Target, a DUF4468 domain-containing protein from Spirosoma: MRYYLTGLLLFLGLLPTGGHAQPIEPSRGDKVIELTTSLSDTAMFRTIGRILVEEGYTYKADKTGFIFQTAEKPLPESPAFHYSVTIVINQKKIRLTGLLYNTVKFIRRRKPKVDKGIPIDFRTGKNDMRGPAFNQLDELAHSFTTPLITSITAYSRR

Starting minibinder: SEDEEELERLEEEFEEKKFENTDALEAYDEPSPEQKAEINRLYAEIKDLEARIAALQRRMRERAA

Folding the sequences together gives this model.
């Protein structure tokens, strides 16, 4: 079994210096989570549609543009706030973004205020609900990952 | 009723504070220490109003029973 030592050295030799490429982690202000897939856009669209149902999202989908727009969902950390997710598939790239909303209640003396939402971005302040909302987007993005097929490849402001 | 009027007042204030909080979040991309304190104060007021509304609603349900 002389190849055990040779196989071990090849393993060590296959730990490339490029193997300490920077970890893919969000920075403050990042709004977009990007994945890259080897699946066709149509196959990825079907896959994301199934995952969204499994993860408890209600959504509208545009098969022509490969776009998902989720309904508002309560933020687990503070249900006084809701969030929604937009997912766009184009040329084997998937981009997730989101909006943070207030929970709006119809009050007898007032018309409901229209809440257009604010962009969700990466924040670490404990009372800034954009941070927990970003964590929900990131959790969803990780549910799309599959070894050797689909991975998160960027966090960005745009 | 008196409880229903108070609930409406609290709910109006709650909605106003939530929008004030999200307006501040959107306005202060790089918040100063003072702006962070304002965001934290607004969030604390939201949590206080939420608790007061929940307590009033419980009292109203118990009185209806």
């Amino acid at each position: 079994m002389r190849y055990y030592l040779t196989g071990l050295l090849l393993f060590l030799g296959l730990l490339p210096t490029g193997g300490h490429a920077q970890p893919i982690e969000p920075s403050r202000g990042d709004k977009v989570i990007e994945l890259t897939t080897s699946l066709s856009d149509t196959a990825m669209f079907r896959t994301i549609g199934r995952i969204l149902v499994e993860e408890g999202y209600t959504y509208k989908a545009d098969k022509t543009g490969f776009i998902f727009q989720t309904a508002e969902k309560p933020l687990p950390e503070s249900p006084a706030f809701h969030y929604s997710v937009t997912i766009v598939i184009n040329q084997k790239k998937i981009r997730l973004t989101g909006l943070l909303y207030n929970t709006v209640k119809f009050i007898r003396r007032r018309k409901p205020k229209v809440d257009k939402g604010i962009p969700i971005d990466f924040r670490t302040g404990k009372n800034d609900m954009r941070g927990p909302a970003f964590n929900q987007l990131d959790e969803l993005a990780h549910s799309f990952t599959t070894p050797l097929i689909t991975s998160i490849t960027a966090y960005s402001r745009r | 009723s008196e409880d229903e009027e108070e609930l409406e007042r609290l709910e109006e204030e709650f909605e106003e504070k939530k929008f004030e909080n999200t307006d501040a979040l959107e306005a202060y991309d790089e918040p100063s220490p003072e702006q962070k304190a304002e965001i934290n104060r607004l969030y604390a007021e939201i949590k206080d109003l939420e608790a007061r509304i929940a307590a009033l609603q419980r009292r109203m349900r118990e009185r209806a029973a």

All structures and changes in binding described here were computed rather than measured.

## Mutant 1

Relative to the starting design, E16→I and E50→N made the predicted interaction with the target much weaker. The binder's E16, in helix 1, had no stable contact, and its E50, in helix 2, only grazed target A80. The mutant could not be placed reliably, and those sparse contacts did not explain why. The starting sequence remained the working design.

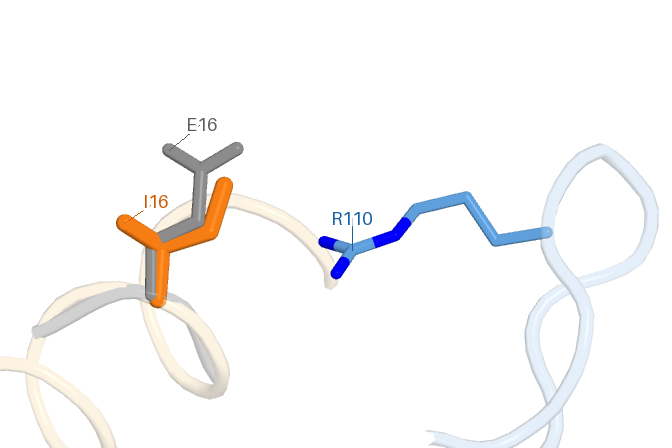
E16→I overlaid on the earlier pose near target R110, with the old side chain gray, the new one orange and target residues blue. In every panel, a dashed line is a polar contact in that particular model; the text goes by what most predictions agree on, which may be fewer bonds.

## Mutant 2

With E12→Q and E15→D in helix 1, the predicted strength of binding fell. The binder's E12 had rested against target I107 and R110, while E15 skimmed target V104, K105 and I107. No dependable pose emerged. Losing a negative charge near arginine may have mattered, but the two changes were not separated, and neither was kept.

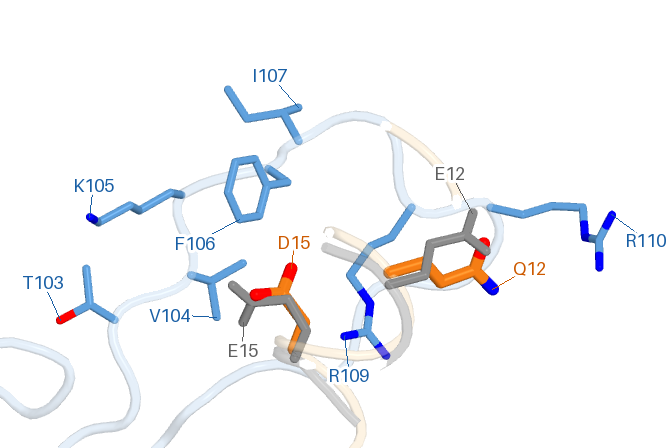
E12→Q and E15→D beside target T103 to I107, R109 and R110.

## Mutant 3

The mutant carrying F19→N and N21→Y in helix 1 was predicted to bind tighter than the working design. The binder's F19 had lain against target K113 and D115, whereas N19 hydrogen-bonded to target N102. Binder N21 had scarcely reached target F81, but Y21 packed against F81 and M129 and hydrogen-bonded to the backbone of N127 and M129. Tyrosine plausibly suited this site by pairing a nonpolar ring with a polar tip.

Binder K18 also gained contacts with target F81 and N102 while losing its bond to T103. Neither change could be credited alone, and both entered the working design.

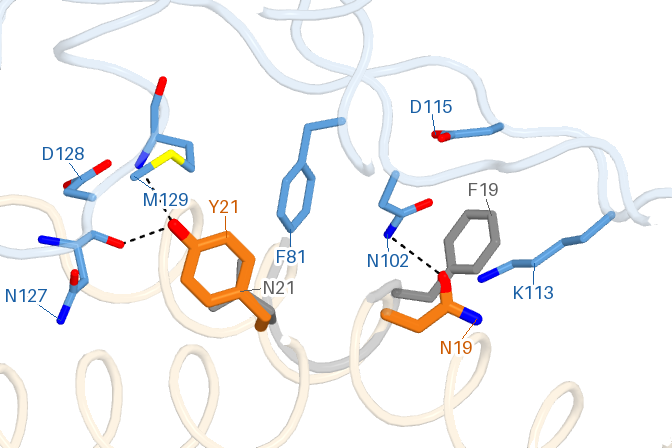
F19→N and N21→Y among target F81, N102, K113, D115 and N127 to M129.

## Mutant 4

Relative to the working design, L25→Y in helix 1 greatly weakened the modelled interaction. The binder's L25 had nestled against target I118, D128 and R130, with a backbone hydrogen bond to R130. Tyrosine gave no trustworthy pose, suggesting that the site depended on leucine's size and branched shape. L25 was retained.

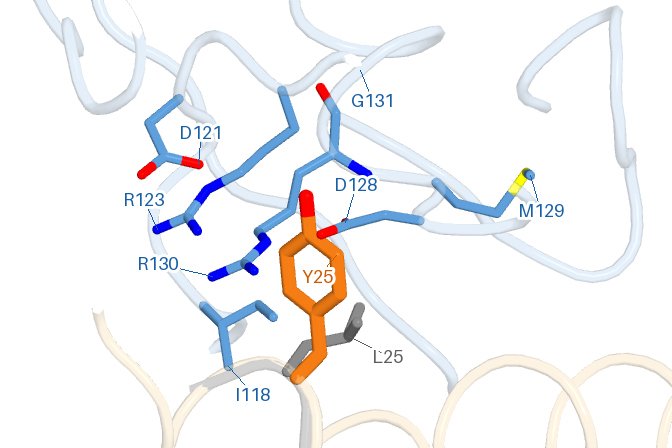
L25→Y overlaid on the earlier pose near target I118 and D128 to G131.

## Mutant 5

With D29→F in the binder's loop, the predicted strength of binding held about steady. D29 had formed salt bridges with target R123 and R157, but lay near the like charge of target D121. F29 packed against target G29, R123 and R157 and preserved the backbone bond to R123. Packing apparently made up for the lost charge pairing, but the change was not adopted.

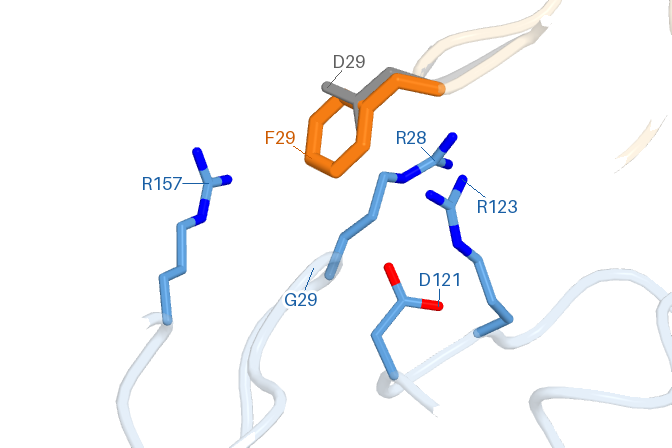
D29→F near target R28, G29, D121, R123 and R157.

## Mutant 6

The K36→A mutant was predicted to bind tighter than the working design. Neither lysine nor alanine at this helix 2 position made lasting contact with the target, although binder E12 gained a salt bridge to target R110. The effect was presumably indirect, perhaps from alanine's preference for helices or from removing a positive charge opposite an arginine-rich target. A36 was carried forward.

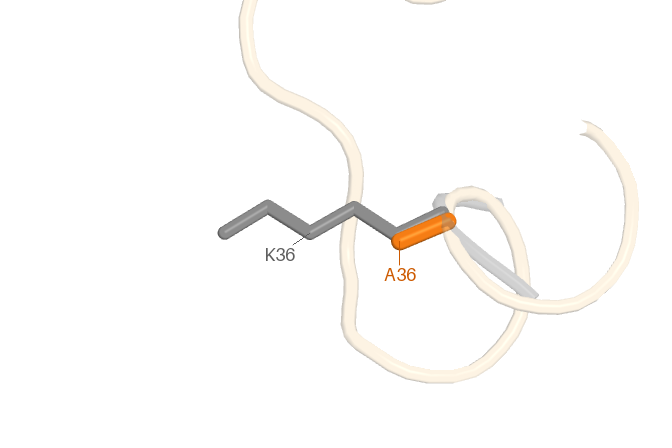
K36→A, with no target residue close enough to be drawn.

## Mutant 7

L7→D in helix 1 made the predicted interaction neither stronger nor weaker than that of the working design. Neither side chain engaged the target consistently, which probably explained the tolerance of so different a residue. Binder Y43 picked up packing against target S78 without evident benefit, and L7 stayed.

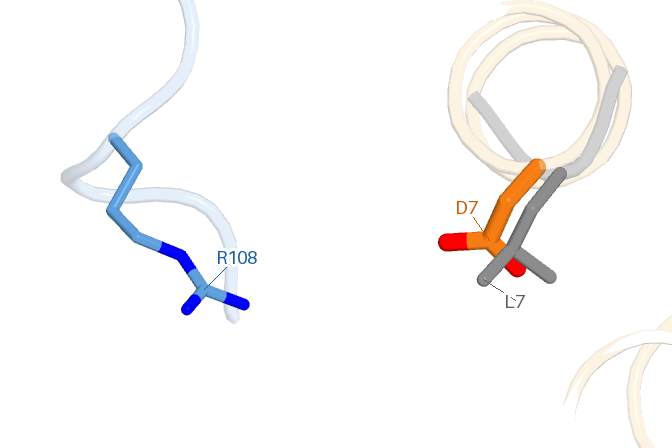
L7→D near target R108.

## Mutant 8

With E15→D in helix 1 and Y43→F in helix 2, the computed strength of binding was essentially unchanged. The binder's E15 had touched target V104, while D15 also packed against F106 and I107 and hydrogen-bonded to the backbone from K105 to I107. Binder F43 still lay against target S78, N127 and M129, but lacked tyrosine's hydrogen bond to S78 and its contact with F81. Gains and losses may have cancelled, and neither change was kept.

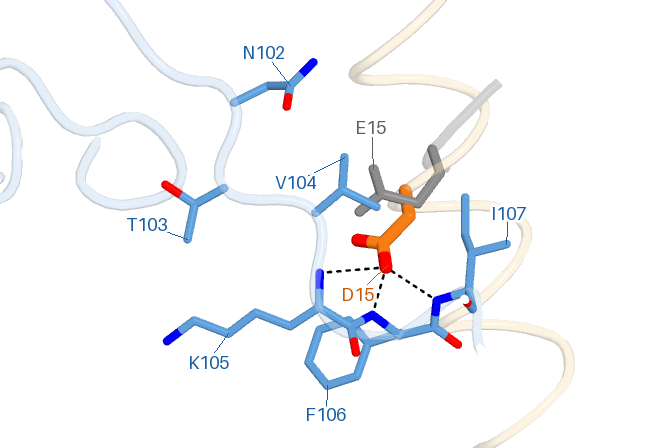
E15→D beside target N102 to I107.

## Mutant 9

The mutant with Y21→H in helix 1 and Y28→E in the loop was predicted to bind far more weakly than the working design. The binder's Y21 had supplied packing and hydrogen bonds around target M129, whereas Y28 only brushed target R123 and R130. The binding arrangement became uncertain. Histidine may have been too short to replace Y21, although its effect was not isolated. Both tyrosines were retained.

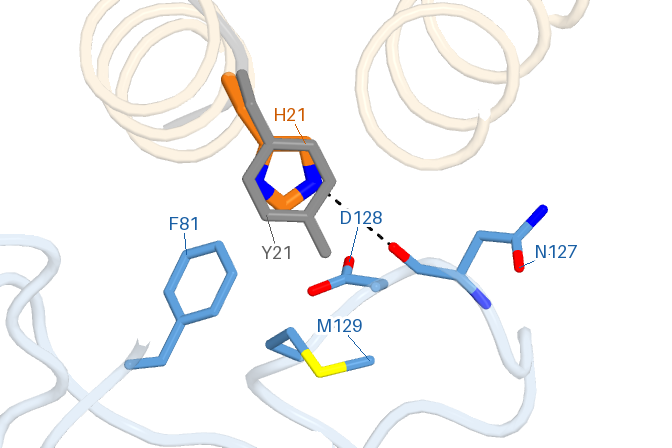
Y21→H near target F81 and N127 to M129.

## Mutant 10

Relative to the working design, T22→V in helix 1 weakened the predicted interaction. Valine preserved the binder's packing against target I118 but could not reproduce threonine's hydrogen bond to target N102. The salt bridge from binder E12 to target R110 also disappeared. Because the two side chains are similar in shape, the missing hydroxyl was the likeliest cause, and T22 stayed.

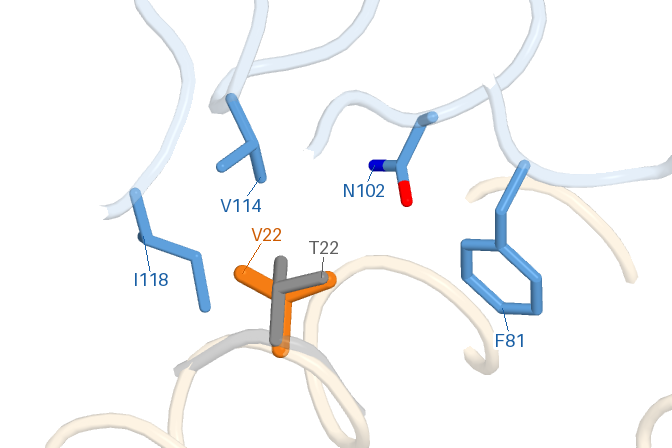
T22→V among target F81, N102, V114 and I118.

## Mutant 11

With D29→E in the loop and I39→Q in helix 2, the predicted strength of binding dropped sharply. The binder's D29 had formed salt bridges and backbone hydrogen bonds with target R28 and R123. The longer E29 paired with target K31 instead, keeping only the backbone bond to R123. Binder Q39 lost isoleucine's light contact with target K126 and N127.

Bonds from binder E12 to target R110 and from binder Y43 to target S78 also vanished. Since phenylalanine had been tolerated at position 29, lost arginine pairing alone seemed an insufficient explanation. Neither change was adopted.

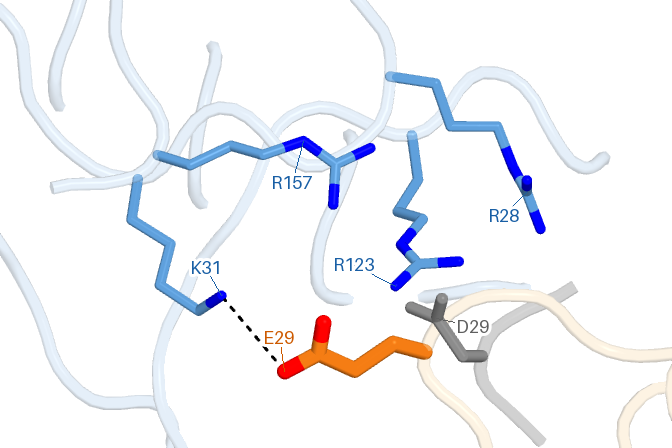
D29→E near target R28, K31, R123 and R157.

## Mutant 12

The mutant combining E15→D in helix 1 with N40→D in helix 2 was predicted to bind about as well as the working design. Binder D15 kept the contact with target V104 and added packing and a hydrogen bond at F106. Binder D40 hydrogen-bonded to target N127 as N40 had, consistent with both side chains offering an oxygen acceptor. Binder E26 gained a salt bridge to target K116, but the added contacts brought no net advantage, and the working design stood.

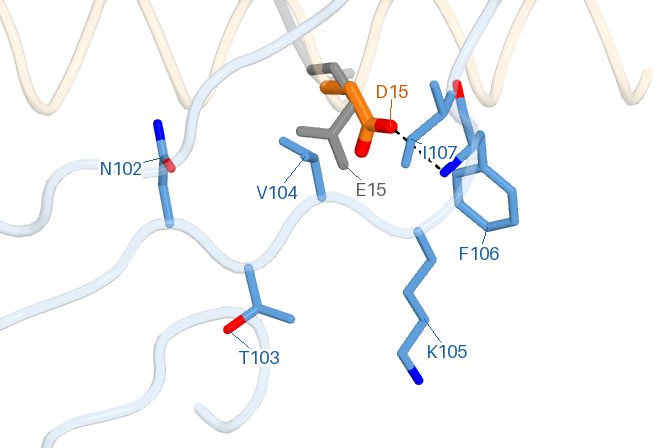
E15→D alongside target N102 to I107.

## Mutant 13

Relative to the working design, E50→R in helix 2 made the modelled interaction much weaker. The binder's E50 had only marginal contact with target A80, yet the mutant had no reliable placement. That contact did not explain the loss. As mutant 1 had also removed this glutamate, its negative charge may have helped against the basic target. E50 was retained.

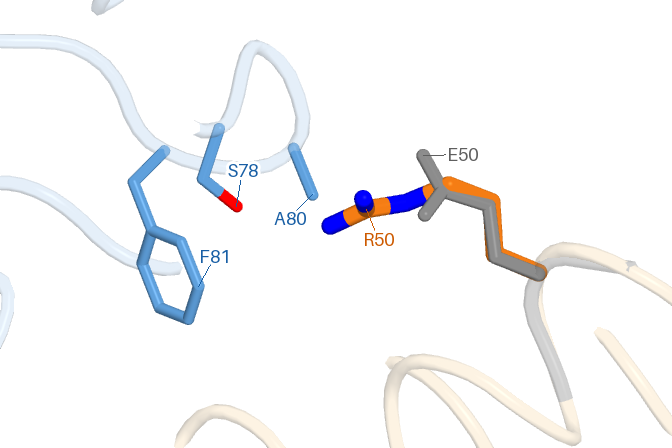
E50→R overlaid on the earlier pose near target S78, A80 and F81.

## Mutant 14

With L25→F in helix 1 and E50→Q in helix 2, the expected strength of binding fell steeply. No convincing pose remained to replace binder L25's packing against target I118, D128 and R130, or E50's slight contact with target A80. Both positions had already proved sensitive, so either the bulkier ring or the lost charge could have been responsible. Neither change was kept.

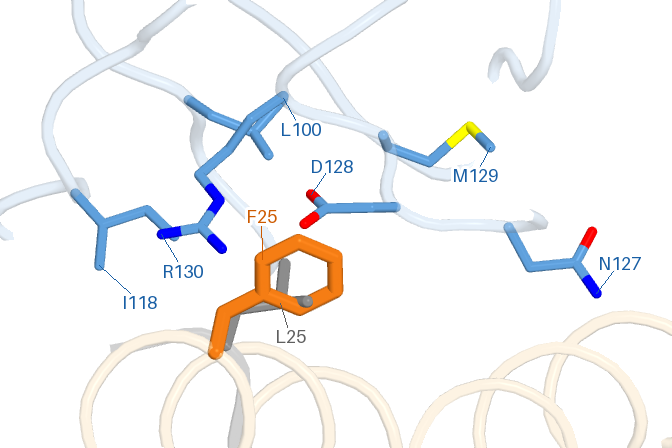
L25→F overlaid on the earlier pose near target L100, I118 and N127 to R130.

## Mutant 15

The Y21→W mutant, altered in helix 1, was predicted to bind far more weakly than the working design, and its position on the target was uncertain. Tryptophan is broader than tyrosine and lacks the hydroxyl, so it probably could not both fit against target F81 and M129 and reach the backbone of N127 and M129. An aromatic ring alone appeared insufficient, and binder Y21 stayed.

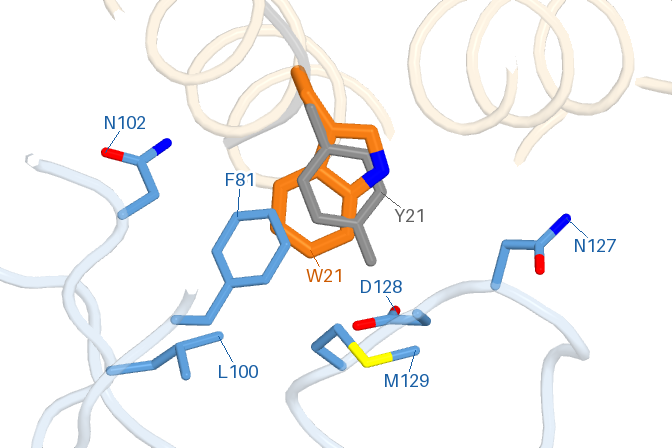
Y21→W among target F81, L100, N102 and N127 to M129.

## Mutant 16

Relative to the working design, E15→Q and E16→D in helix 1 strengthened the predicted interaction. Binder Q15 exchanged glutamate's packing on target V104 for a hydrogen bond to target N102. Binder D16 formed a salt bridge with target R110, where E16 had made no stable contact, while binder E12 lost its own bridge to that arginine. An amide beside asparagine and an acid beside arginine were both plausible matches, but their contributions were not separated. Both changes entered the working design.

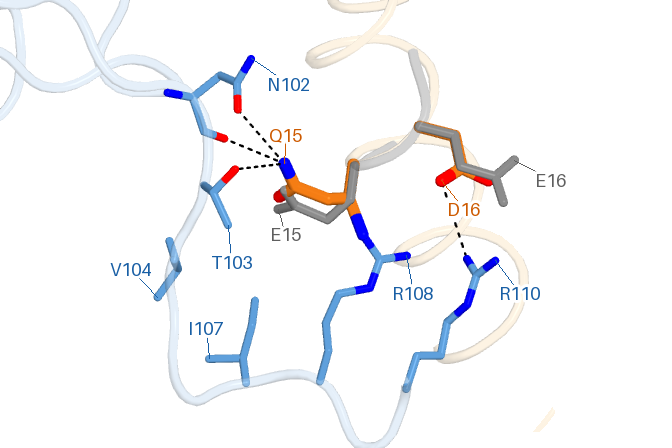
E15→Q and E16→D near target N102 to V104, I107, R108 and R110.

## Mutant 17

With E13→D and L25→D in helix 1, the predicted strength of binding declined greatly, and no dependable pose was found. The binder's E13 had no persistent contact, whereas L25 had packed against target I118, D128 and R130. Aspartate at position 25 was the likelier cause, since it removed nonpolar surface and put a negative charge near target D128, but it was not tested alone. Both changes were dropped.

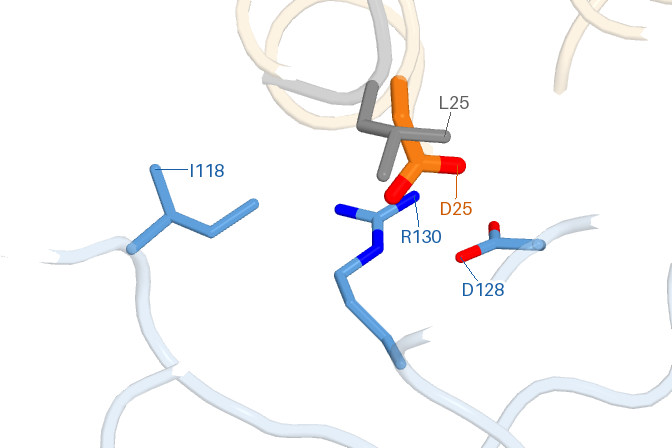
L25→D overlaid on the earlier pose near target I118, D128 and R130.

## Mutant 18

The mutant with Q15→N and Y21→H in helix 1 was predicted to bind much more weakly than the working design, and could not be positioned reliably. The changes shortened the binder side chains that had bonded to target N102 and to the backbone of N127 and M129, respectively. The histidine shared with mutant 9 pointed toward position 21, without proving it responsible. The working design was unchanged.

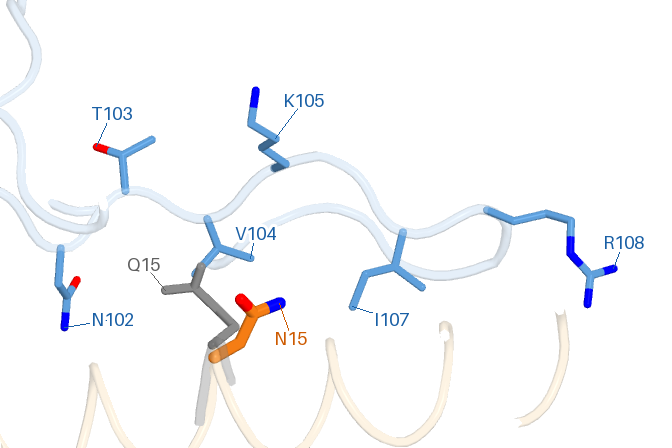
Q15→N near target N102 to K105, I107 and R108.

## Mutant 19

Relative to the working design, Y21→R in helix 1 made the computed interaction far weaker, leaving no credible pose. Arginine can donate hydrogen bonds, but its flexible, charged side chain was probably a poor substitute for the binder's ring against target F81 and M129. Like histidine and tryptophan, it lacked tyrosine's particular geometry. Y21 was retained.

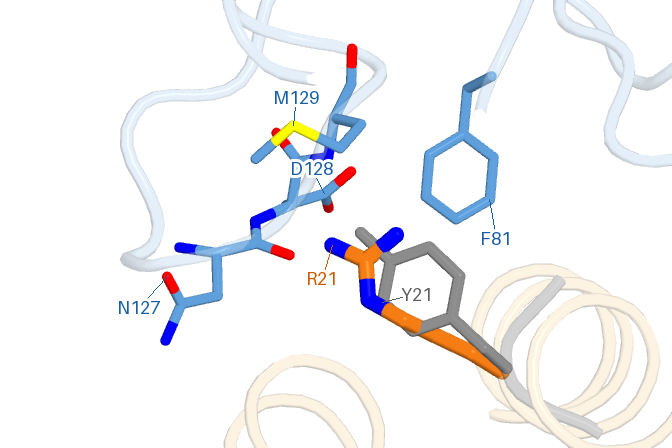
Y21→R overlaid on the earlier pose near target F81 and N127 to M129.

## Final design and target preferences

Mutant 16 was the best design overall, carrying E15→Q, E16→D, F19→N, N21→Y and K36→A. It was predicted to bind far more strongly than the starting design, with a confidently modelled interface.

Final sequence: SEDEEELERLEEEFQDKKNEYTDALEAYDEPSPEQAAEINRLYAEIKDLEARIAALQRRMRERAA

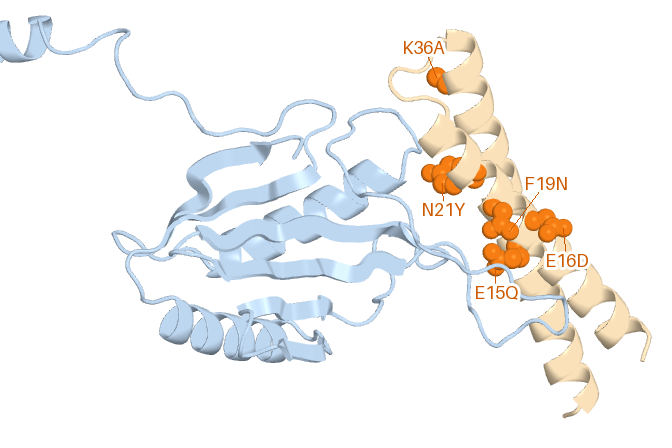
The final complex, with the target pale blue, the binder pale orange and side chains that differ from the start as orange spheres.

The predictions favored an interface carried mainly by binder helix 1. They called for tyrosine at position 21, against target F81, N127 and M129, and leucine at position 25, against target I118, D128 and R130. Target N102 was best served by polar partners: binder Q15, K18, N19 and T22, with the most direct evidence for the hydroxyl of T22. Binder D16 and D29 supplied acids for target R110 and R123, although position 29 also accepted phenylalanine.

In helix 2, the predictions preferred alanine to lysine at position 36 and supported keeping E50, though neither preference was explained by direct contacts. In combination with E15→D, they tolerated either N or D at position 40, facing target N127, and either Y or F at position 43, against target S78, N127 and M129. They argued against replacing the binder's Y21, putting an aromatic or acidic residue at position 25, removing the hydroxyl at position 22, or losing the negative charge at position 50.